A lone tryptophan, set on a strand beside helices that mix charged and hydrophobic side chains, marks this site on a plasmid stabilization protein from Flavobacterium. The binder is a nanobody. All structures and binding effects here come from computation, not from experiment.

Target sequence: MKYVVVWSAFSQEKLDEIFEYHKFKVSYKVAKQIITKLIKGANILETNPFAGPIELLLANRKEKYYYLVCGNYKVIYSVDSTNKQVKIADVFDTRQNPTKMGK

Starting nanobody: QVQLVESGGGLVQAGGTLKLSCAASGSDSDFIRMAWYRQAPGKQRELVASILLFALPEYADSVKGRFTISKDNAENTLYLRMNSLKPEDTAVYYCKATERSRGKRIDYWGQGTQVTVSS

In silico complex, binder last:
Amino acid sequence: MKYVVVWSAFSQEKLDEIFEYHKFKVSYKVAKQIITKLIKGANILETNPFAGPIELLLANRKEKYYYLVCGNYKVIYSVDSTNKQVKIADVFDTRQNPTKMGK
Amino acid sequence: QVQLVESGGGLVQAGGTLKLSCAASGSDSDFIRMAWYRQAPGKQRELVASILLFALPEYADSVKGRFTISKDNAENTLYLRMNSLKPEDTAVYYCKATERSRGKRIDYWGQGTQVTVSS
């Protein structure tokens, strides 16, 4: 049984920002590798949507959020069991202030 | 000098199939977002399909289930496979690639390839 991983518009913009940052800071090759790892890392959720722990900083939200860690980044997601979707909500650098996390 | 060159258009009967190609050249051609747009006479240019990075396709409702976008990273070529073509798919099809640098977004467009679907 497989879930479909869906990247929100906000999470896609975060991928664009992460790509641009590393392209400028290091190189196109490094930026591509980082983005590829993030996308591939999220693919485990197709078969194991509850692989990540609950995101406690968002515990007060109506929707329950989980996360995966991929390198220096956290991938924040929720699970829609009715539609068999994993919805990626945000991607952020774990070295930044976590109060900037989210929608 | 980024260049996008479309090919694969032509005349086809309704129900037929075409495969469009967009070859990207001229620098680091692995764009973060690539897309196909189309423009019929007298209408605005509209998004047909896009692919983020290499793996995240999105489609206009009018083409879902009939069209497939894909990218060959080794050949740096974007594809659009069009099945079950209808006369309303008749348009000039354009390849778009988007590069973002230092807060500036730069769009690149090809010259277009004509697709004509006869009834």

Residues are numbered sequentially along each chain, not by an antibody scheme. Each design edits the current lead, the best nanobody so far. At first that is the starting sequence, which cannot be placed reliably on the target.

## Design 1: positions 32, 53 and 101

With isoleucine 32 to glutamine, leucine 53 to valine and serine 101 to lysine, the nanobody is predicted to bind much as before. The edits fall in the three binding loops, CDR1, CDR2 and CDR3 respectively. Neither version docks convincingly, so there are no contacts to compare, and the edits are dropped.

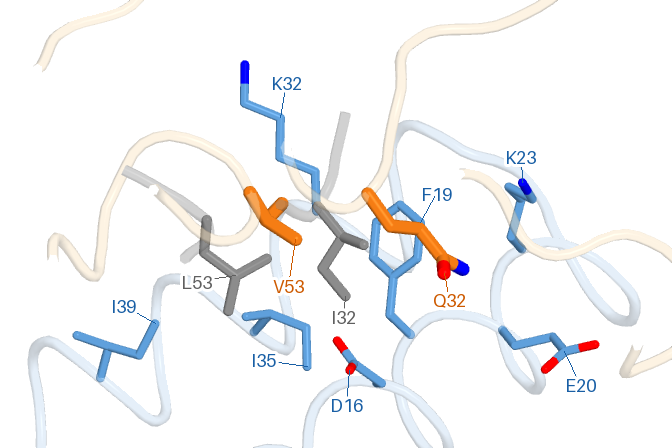
Leucine 53 to valine and isoleucine 32 to glutamine, old side chains gray and new ones orange, with target residues including Asp16, Phe19 and Ile35 in blue. In every panel, a dashed line is a polar contact in that particular model; the text counts only contacts that most of the models share.

## Design 2: position 54

Changing phenylalanine 54 to tyrosine is inconsequential for predicted binding. The CDR2 ring gains a hydroxyl, but the nanobody's placement remains uncertain, and phenylalanine stays.

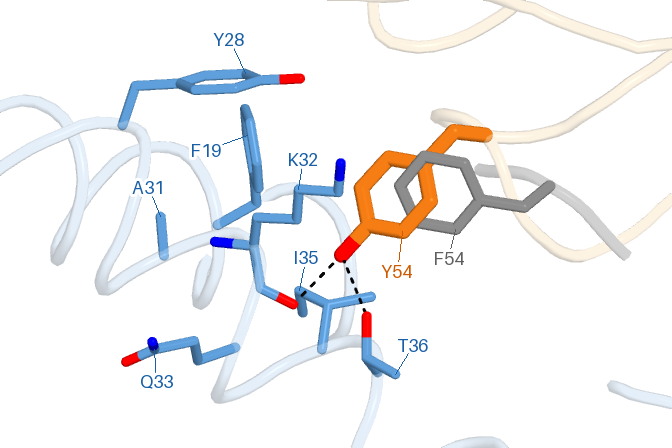
Phenylalanine 54 to tyrosine, with target Phe19, Tyr28, Lys32 and Thr36.

## Design 3: positions 28, 52 and 100

With aspartate 28 to glycine, leucine 52 to valine and arginine 100 to lysine in place, computed binding stays level. Shortening one side chain in each loop yields no dependable binding mode, and none of the edits is kept.

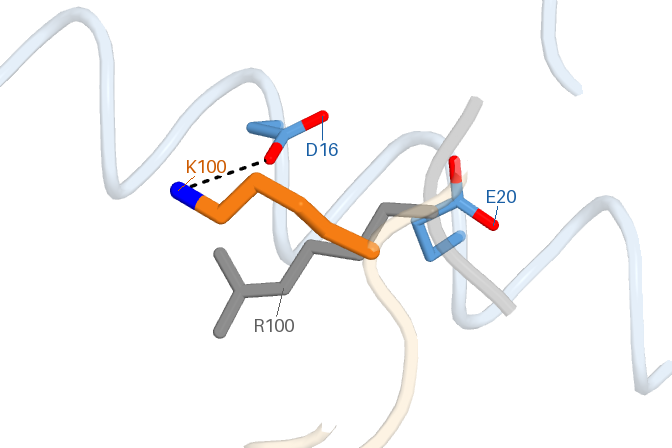
Arginine 100 to lysine, with target Asp16 and Glu20.

## Design 4: position 53

For leucine 53 to phenylalanine, the predicted outlook is neutral. The new CDR2 ring does find a modelled position, against target Leu15, Asp16, Ile35 and Ile39. This mostly hydrophobic patch looks suited to it, yet the contacts bring no clear advantage, and leucine stays.

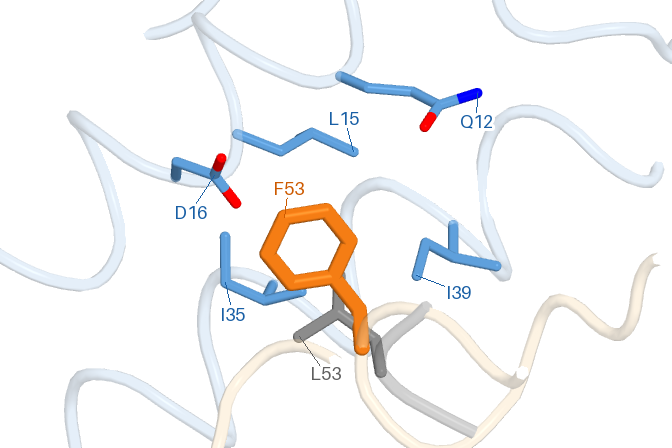
Leucine 53 to phenylalanine, with target Leu15, Asp16, Ile35 and Ile39.

## Design 5: position 98

The expected effect of threonine 98 to serine is stronger binding. The nanobody now has a defined placement, although Ser98, in CDR3, makes no consistent contact with the target. Losing a methyl group may let the loop settle differently, but the contacts do not establish a cause. This becomes the current lead.

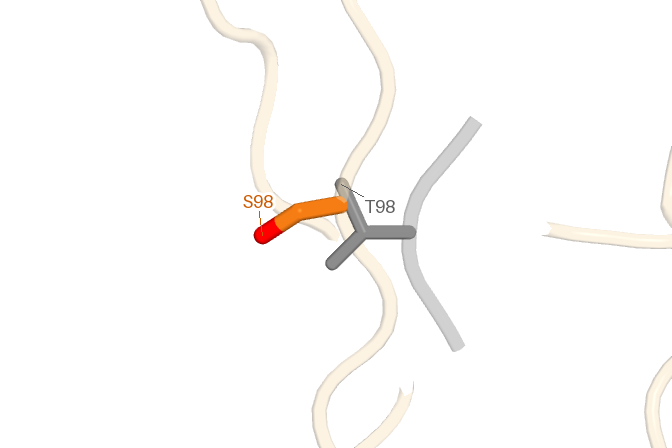
Threonine 98 to serine, with no target residue near enough to be drawn.

## Design 6: position 30

After the edit of aspartate 30 to asparagine, the nanobody is predicted to bind about as readily. Both residues, in CDR1, rest against target Tyr28, and the asparagine version adds a backbone hydrogen bond with target Lys23. That bond brings no evident benefit, so aspartate remains.

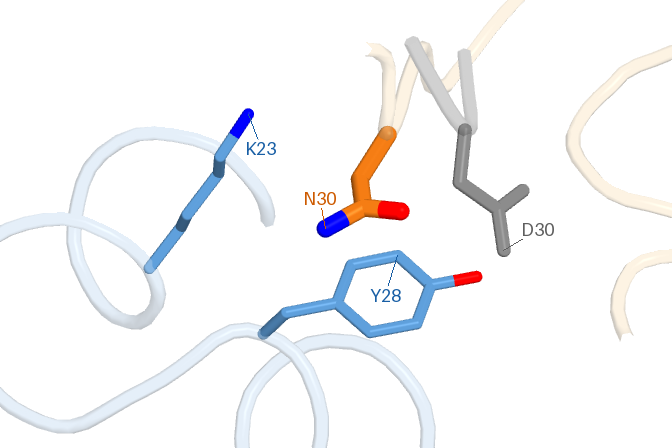
Aspartate 30 to asparagine, with target Lys23 and Tyr28.

## Design 7: position 32

Changing isoleucine 32 to phenylalanine is beneficial for predicted binding. In CDR1, isoleucine lies against target Asp16 and Phe19, and the larger ring keeps both while also reaching Leu15. Elsewhere, binder Ser29 meets target Tyr28, binder Leu53 meets target Phe19, and binder Asp30 forms a salt bridge with target Lys32. Binder Arg33 loses its packing and salt bridge with target Asp16. Fuller hydrophobic coverage and the new neighbouring contacts plausibly outweigh that loss. The edit is carried forward.

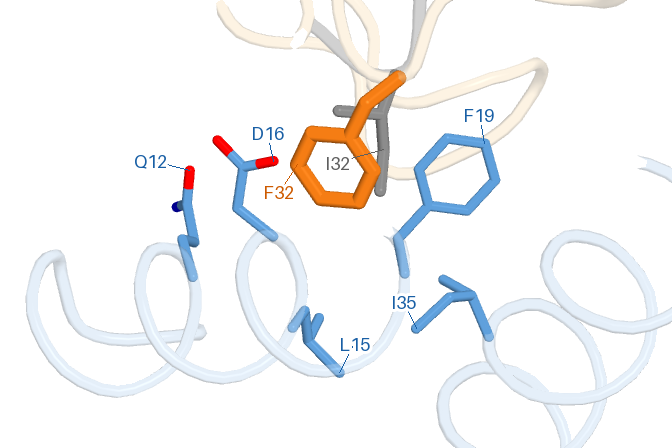
Isoleucine 32 to phenylalanine, with target Leu15, Asp16 and Phe19.

## Design 8: position 52

With leucine 52 to isoleucine in place, modelled binding rises. Both isomers sit against target Gln12, so the contacts do not explain the gain. Branching closer to the backbone may steady this part of CDR2 or refine its fit. Ile52 joins the current lead.

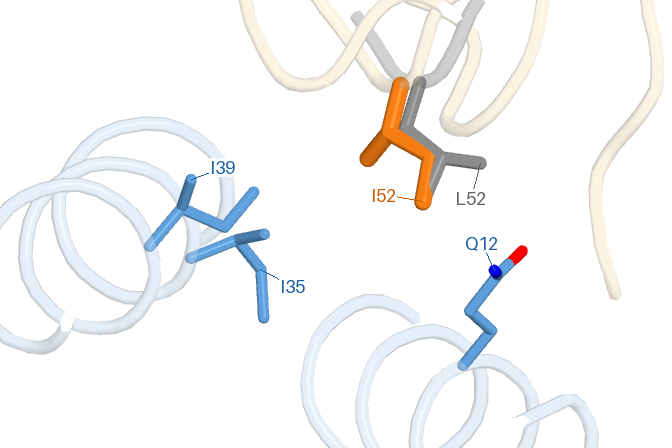
Leucine 52 to isoleucine, with target Gln12, Ile35 and Ile39.

## Design 9: position 100

For arginine 100 to histidine, the predicted outlook is negative. This CDR3 arginine forms salt bridges with target Glu13 and Glu20, lies along Asp16, Glu17 and Glu20, and has a backbone hydrogen bond with Lys23. Histidine reaches only target Asp16, through packing and a hydrogen bond. Binder Glu99 also loses its salt bridge with target Lys23, and binder Arg102 and Gly103 lose their backbone hydrogen bonds with target Glu20. A shorter, mostly uncharged side chain seems unable to anchor the loop on this acidic surface. Arginine stays.

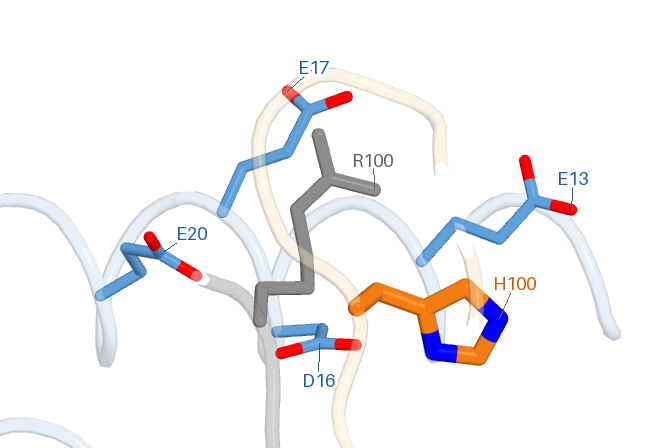
Arginine 100 to histidine, with target Glu13, Asp16, Glu17 and Glu20.

## Design 10: position 101

Serine 101 to isoleucine is expected to make binding neither stronger nor weaker. Either residue only grazes target Glu20, which may be why this CDR3 position tolerates the swap. Binder Asp30 gains a hydrogen bond with target Tyr28, while binder Arg100 loses its backbone hydrogen bond with target Lys23. The current lead is unchanged.

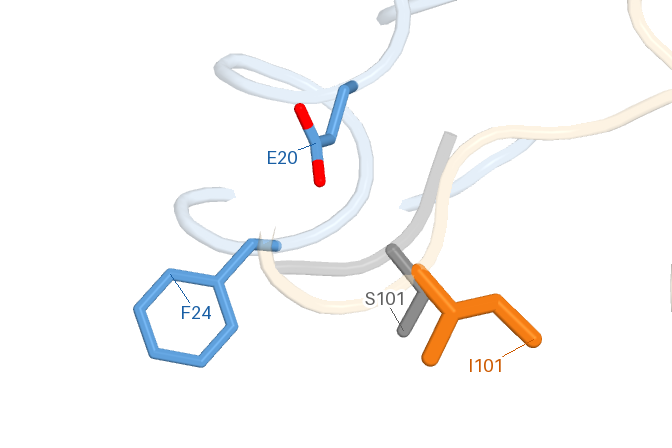
Serine 101 to isoleucine, with target Glu20 and Phe24.

## Design 11: position 105

Carrying arginine 105 to lysine, the nanobody is predicted to bind much as before. The CDR3 arginine forms salt bridges with target Glu13 and Asp16, whereas lysine finds no lasting partner. Binder Asn73, in the framework, also stops packing against target Lys32. The bridges appear dispensable, perhaps because a positive charge remains near the acidic patch. The edit is not adopted.

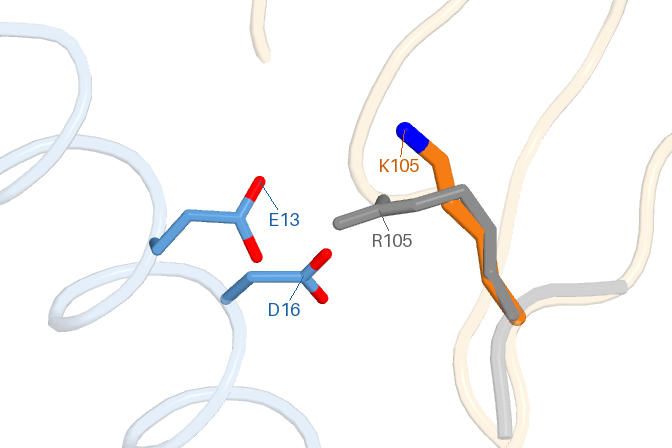
Arginine 105 to lysine, with target Glu13 and Asp16.

## Design 12: positions 28, 32 and 105

Together, aspartate 28 to leucine, phenylalanine 32 to tryptophan and arginine 105 to asparagine are very harmful to predicted binding. In the current lead, binder Asp28 touches target Tyr28, binder Phe32 covers target Leu15, Asp16 and Phe19, and binder Arg105 pairs with target Glu13 and Asp16. The edited nanobody has no reliable placement at all. Tryptophan may be too bulky, or the lost charges may matter, but the effects cannot be separated. All three edits are discarded.

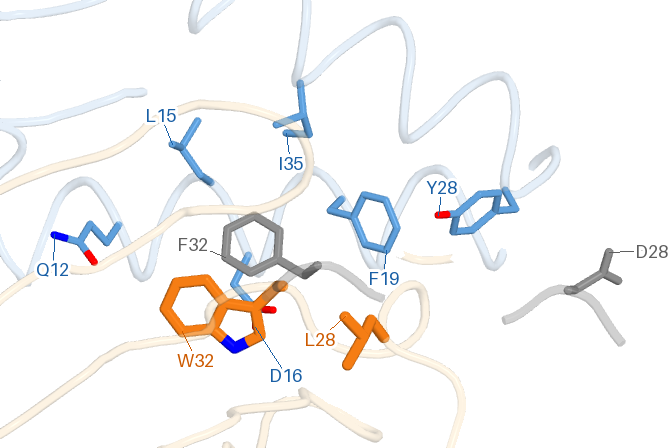
Phenylalanine 32 to tryptophan and aspartate 28 to leucine, with target Leu15, Asp16, Phe19 and Tyr28.

## Design 13: positions 33, 56 and 102

With arginine 33 to proline, leucine 56 to phenylalanine and arginine 102 to phenylalanine in place, computed binding falls sharply. Beforehand, binder Arg33 hydrogen-bonds with target Gln12, binder Leu56 nestles against target Trp7 and Ile39, and binder Arg102 has a backbone hydrogen bond with target Glu20. Afterwards, no convincing complex emerges. Proline could distort the end of CDR1, or the new rings could fit poorly in CDR2 and CDR3, but no single edit can be blamed. None is kept.

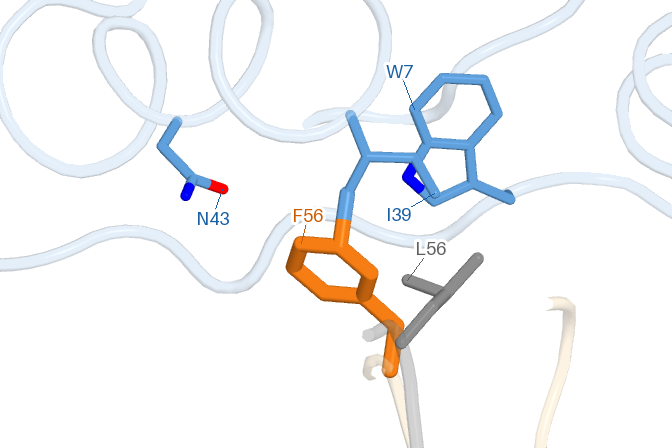
Leucine 56 to phenylalanine, with target Trp7, Ile39 and Asn43.

## Design 14: positions 55, 101 and 104

The expected effect of alanine 55 to valine, serine 101 to isoleucine and lysine 104 to valine is stronger binding. In CDR2, Val55 meets target Ile39 as alanine does, but offers more hydrophobic surface. In CDR3, Ile101 brushes target Phe24 as well as Glu20, and neither residue at 104 has a regular target partner. Packing is lost between binder Phe54 and target Thr36, and between binder Asn73 and target Lys32. Since the edit at 101 is neutral alone, the gain probably needs one or both valines, though neither is tested separately. All three edits enter the current lead.

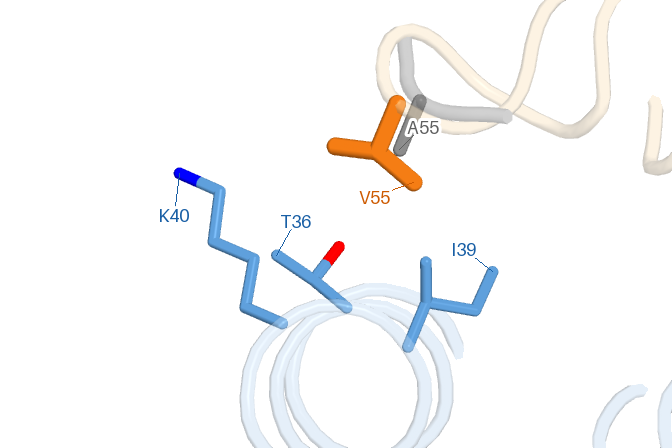
Alanine 55 to valine, with target Thr36, Ile39 and Lys40.

## Design 15: position 105

With arginine 105 to lysine made on this new lead, the nanobody is predicted to bind about as readily. This time lysine keeps the salt bridge with target Glu13 and loses only the one with Asp16. Again, arginine's double pairing seems to add little, and the current lead stands.

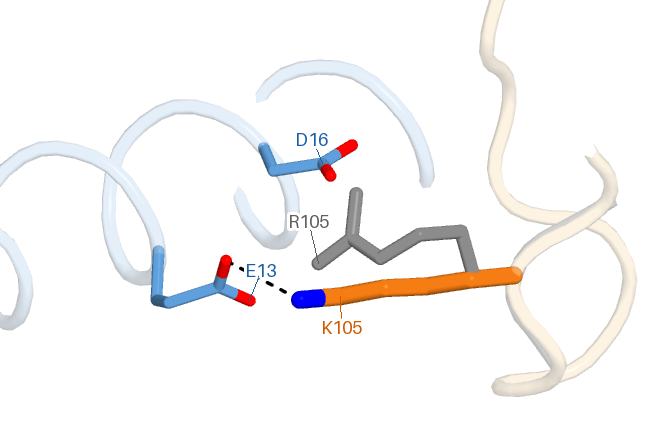
Arginine 105 to lysine, with target Glu13 and Asp16.

## Design 16: position 30

Changing aspartate 30 to asparagine makes little difference to predicted binding. Aspartate now packs and forms a salt bridge with target Lys32, whereas asparagine rests on target Tyr28, and binder Ser29 stops packing against that ring. The bridge may be worth little because water competes for both charges. Aspartate is retained.

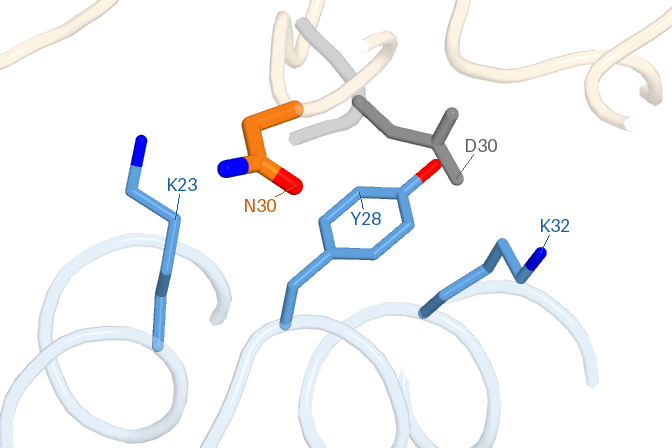
Aspartate 30 to asparagine, with target Lys23, Tyr28 and Lys32.

## The resulting nanobody

The best overall is design 14, which carries isoleucine 32 to phenylalanine, leucine 52 to isoleucine, alanine 55 to valine, threonine 98 to serine, serine 101 to isoleucine and lysine 104 to valine. It is predicted to bind far better than the start, with moderate confidence in the modelled interface.

Final sequence: QVQLVESGGGLVQAGGTLKLSCAASGSDSDFFRMAWYRQAPGKQRELVASIILFVLPEYADSVKGRFTISKDNAENTLYLRMNSLKPEDTAVYYCKASERIRGVRIDYWGQGTQVTVSS

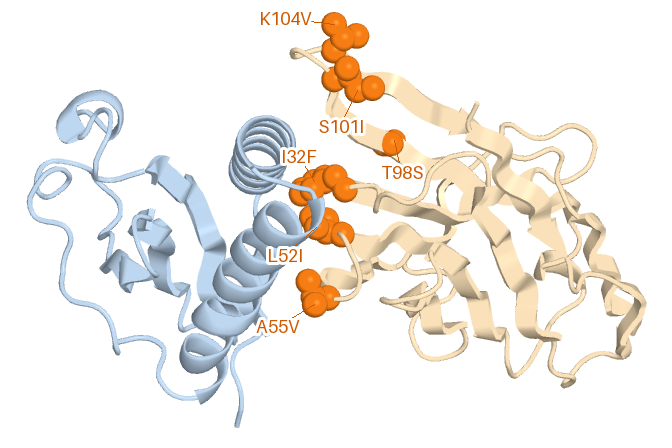
The whole final complex, with the target pale blue, the binder pale orange and the side chains that differ from the start as orange spheres.

## What this target wants

The predictions favor hydrophobic side chains in CDR1 and CDR2. Phenylalanine at binder position 32 covers target Leu15 and Phe19, and isoleucine is preferred to leucine at 52, beside target Gln12. Binder Leu53, Val55 and Leu56 extend the packing across target Phe19, Ile35, Ile39 and Trp7, while binder Arg33 and Glu58 hydrogen-bond with target Gln12.

In CDR3, they favor a long, positive side chain at 100, where arginine spans target Glu13 and Glu20 and appears to support its neighbours' contacts. They also favor serine over threonine at 98, despite its lack of a steady target contact. Other salt bridges seem less important, since the binder tolerates asparagine at 30 and lysine at 105.

The predictions argue against histidine at binder position 100, and strongly against two combinations whose members are not tested singly: Leu28 with Trp32 and Asn105, and Pro33 with Phe56 and Phe102.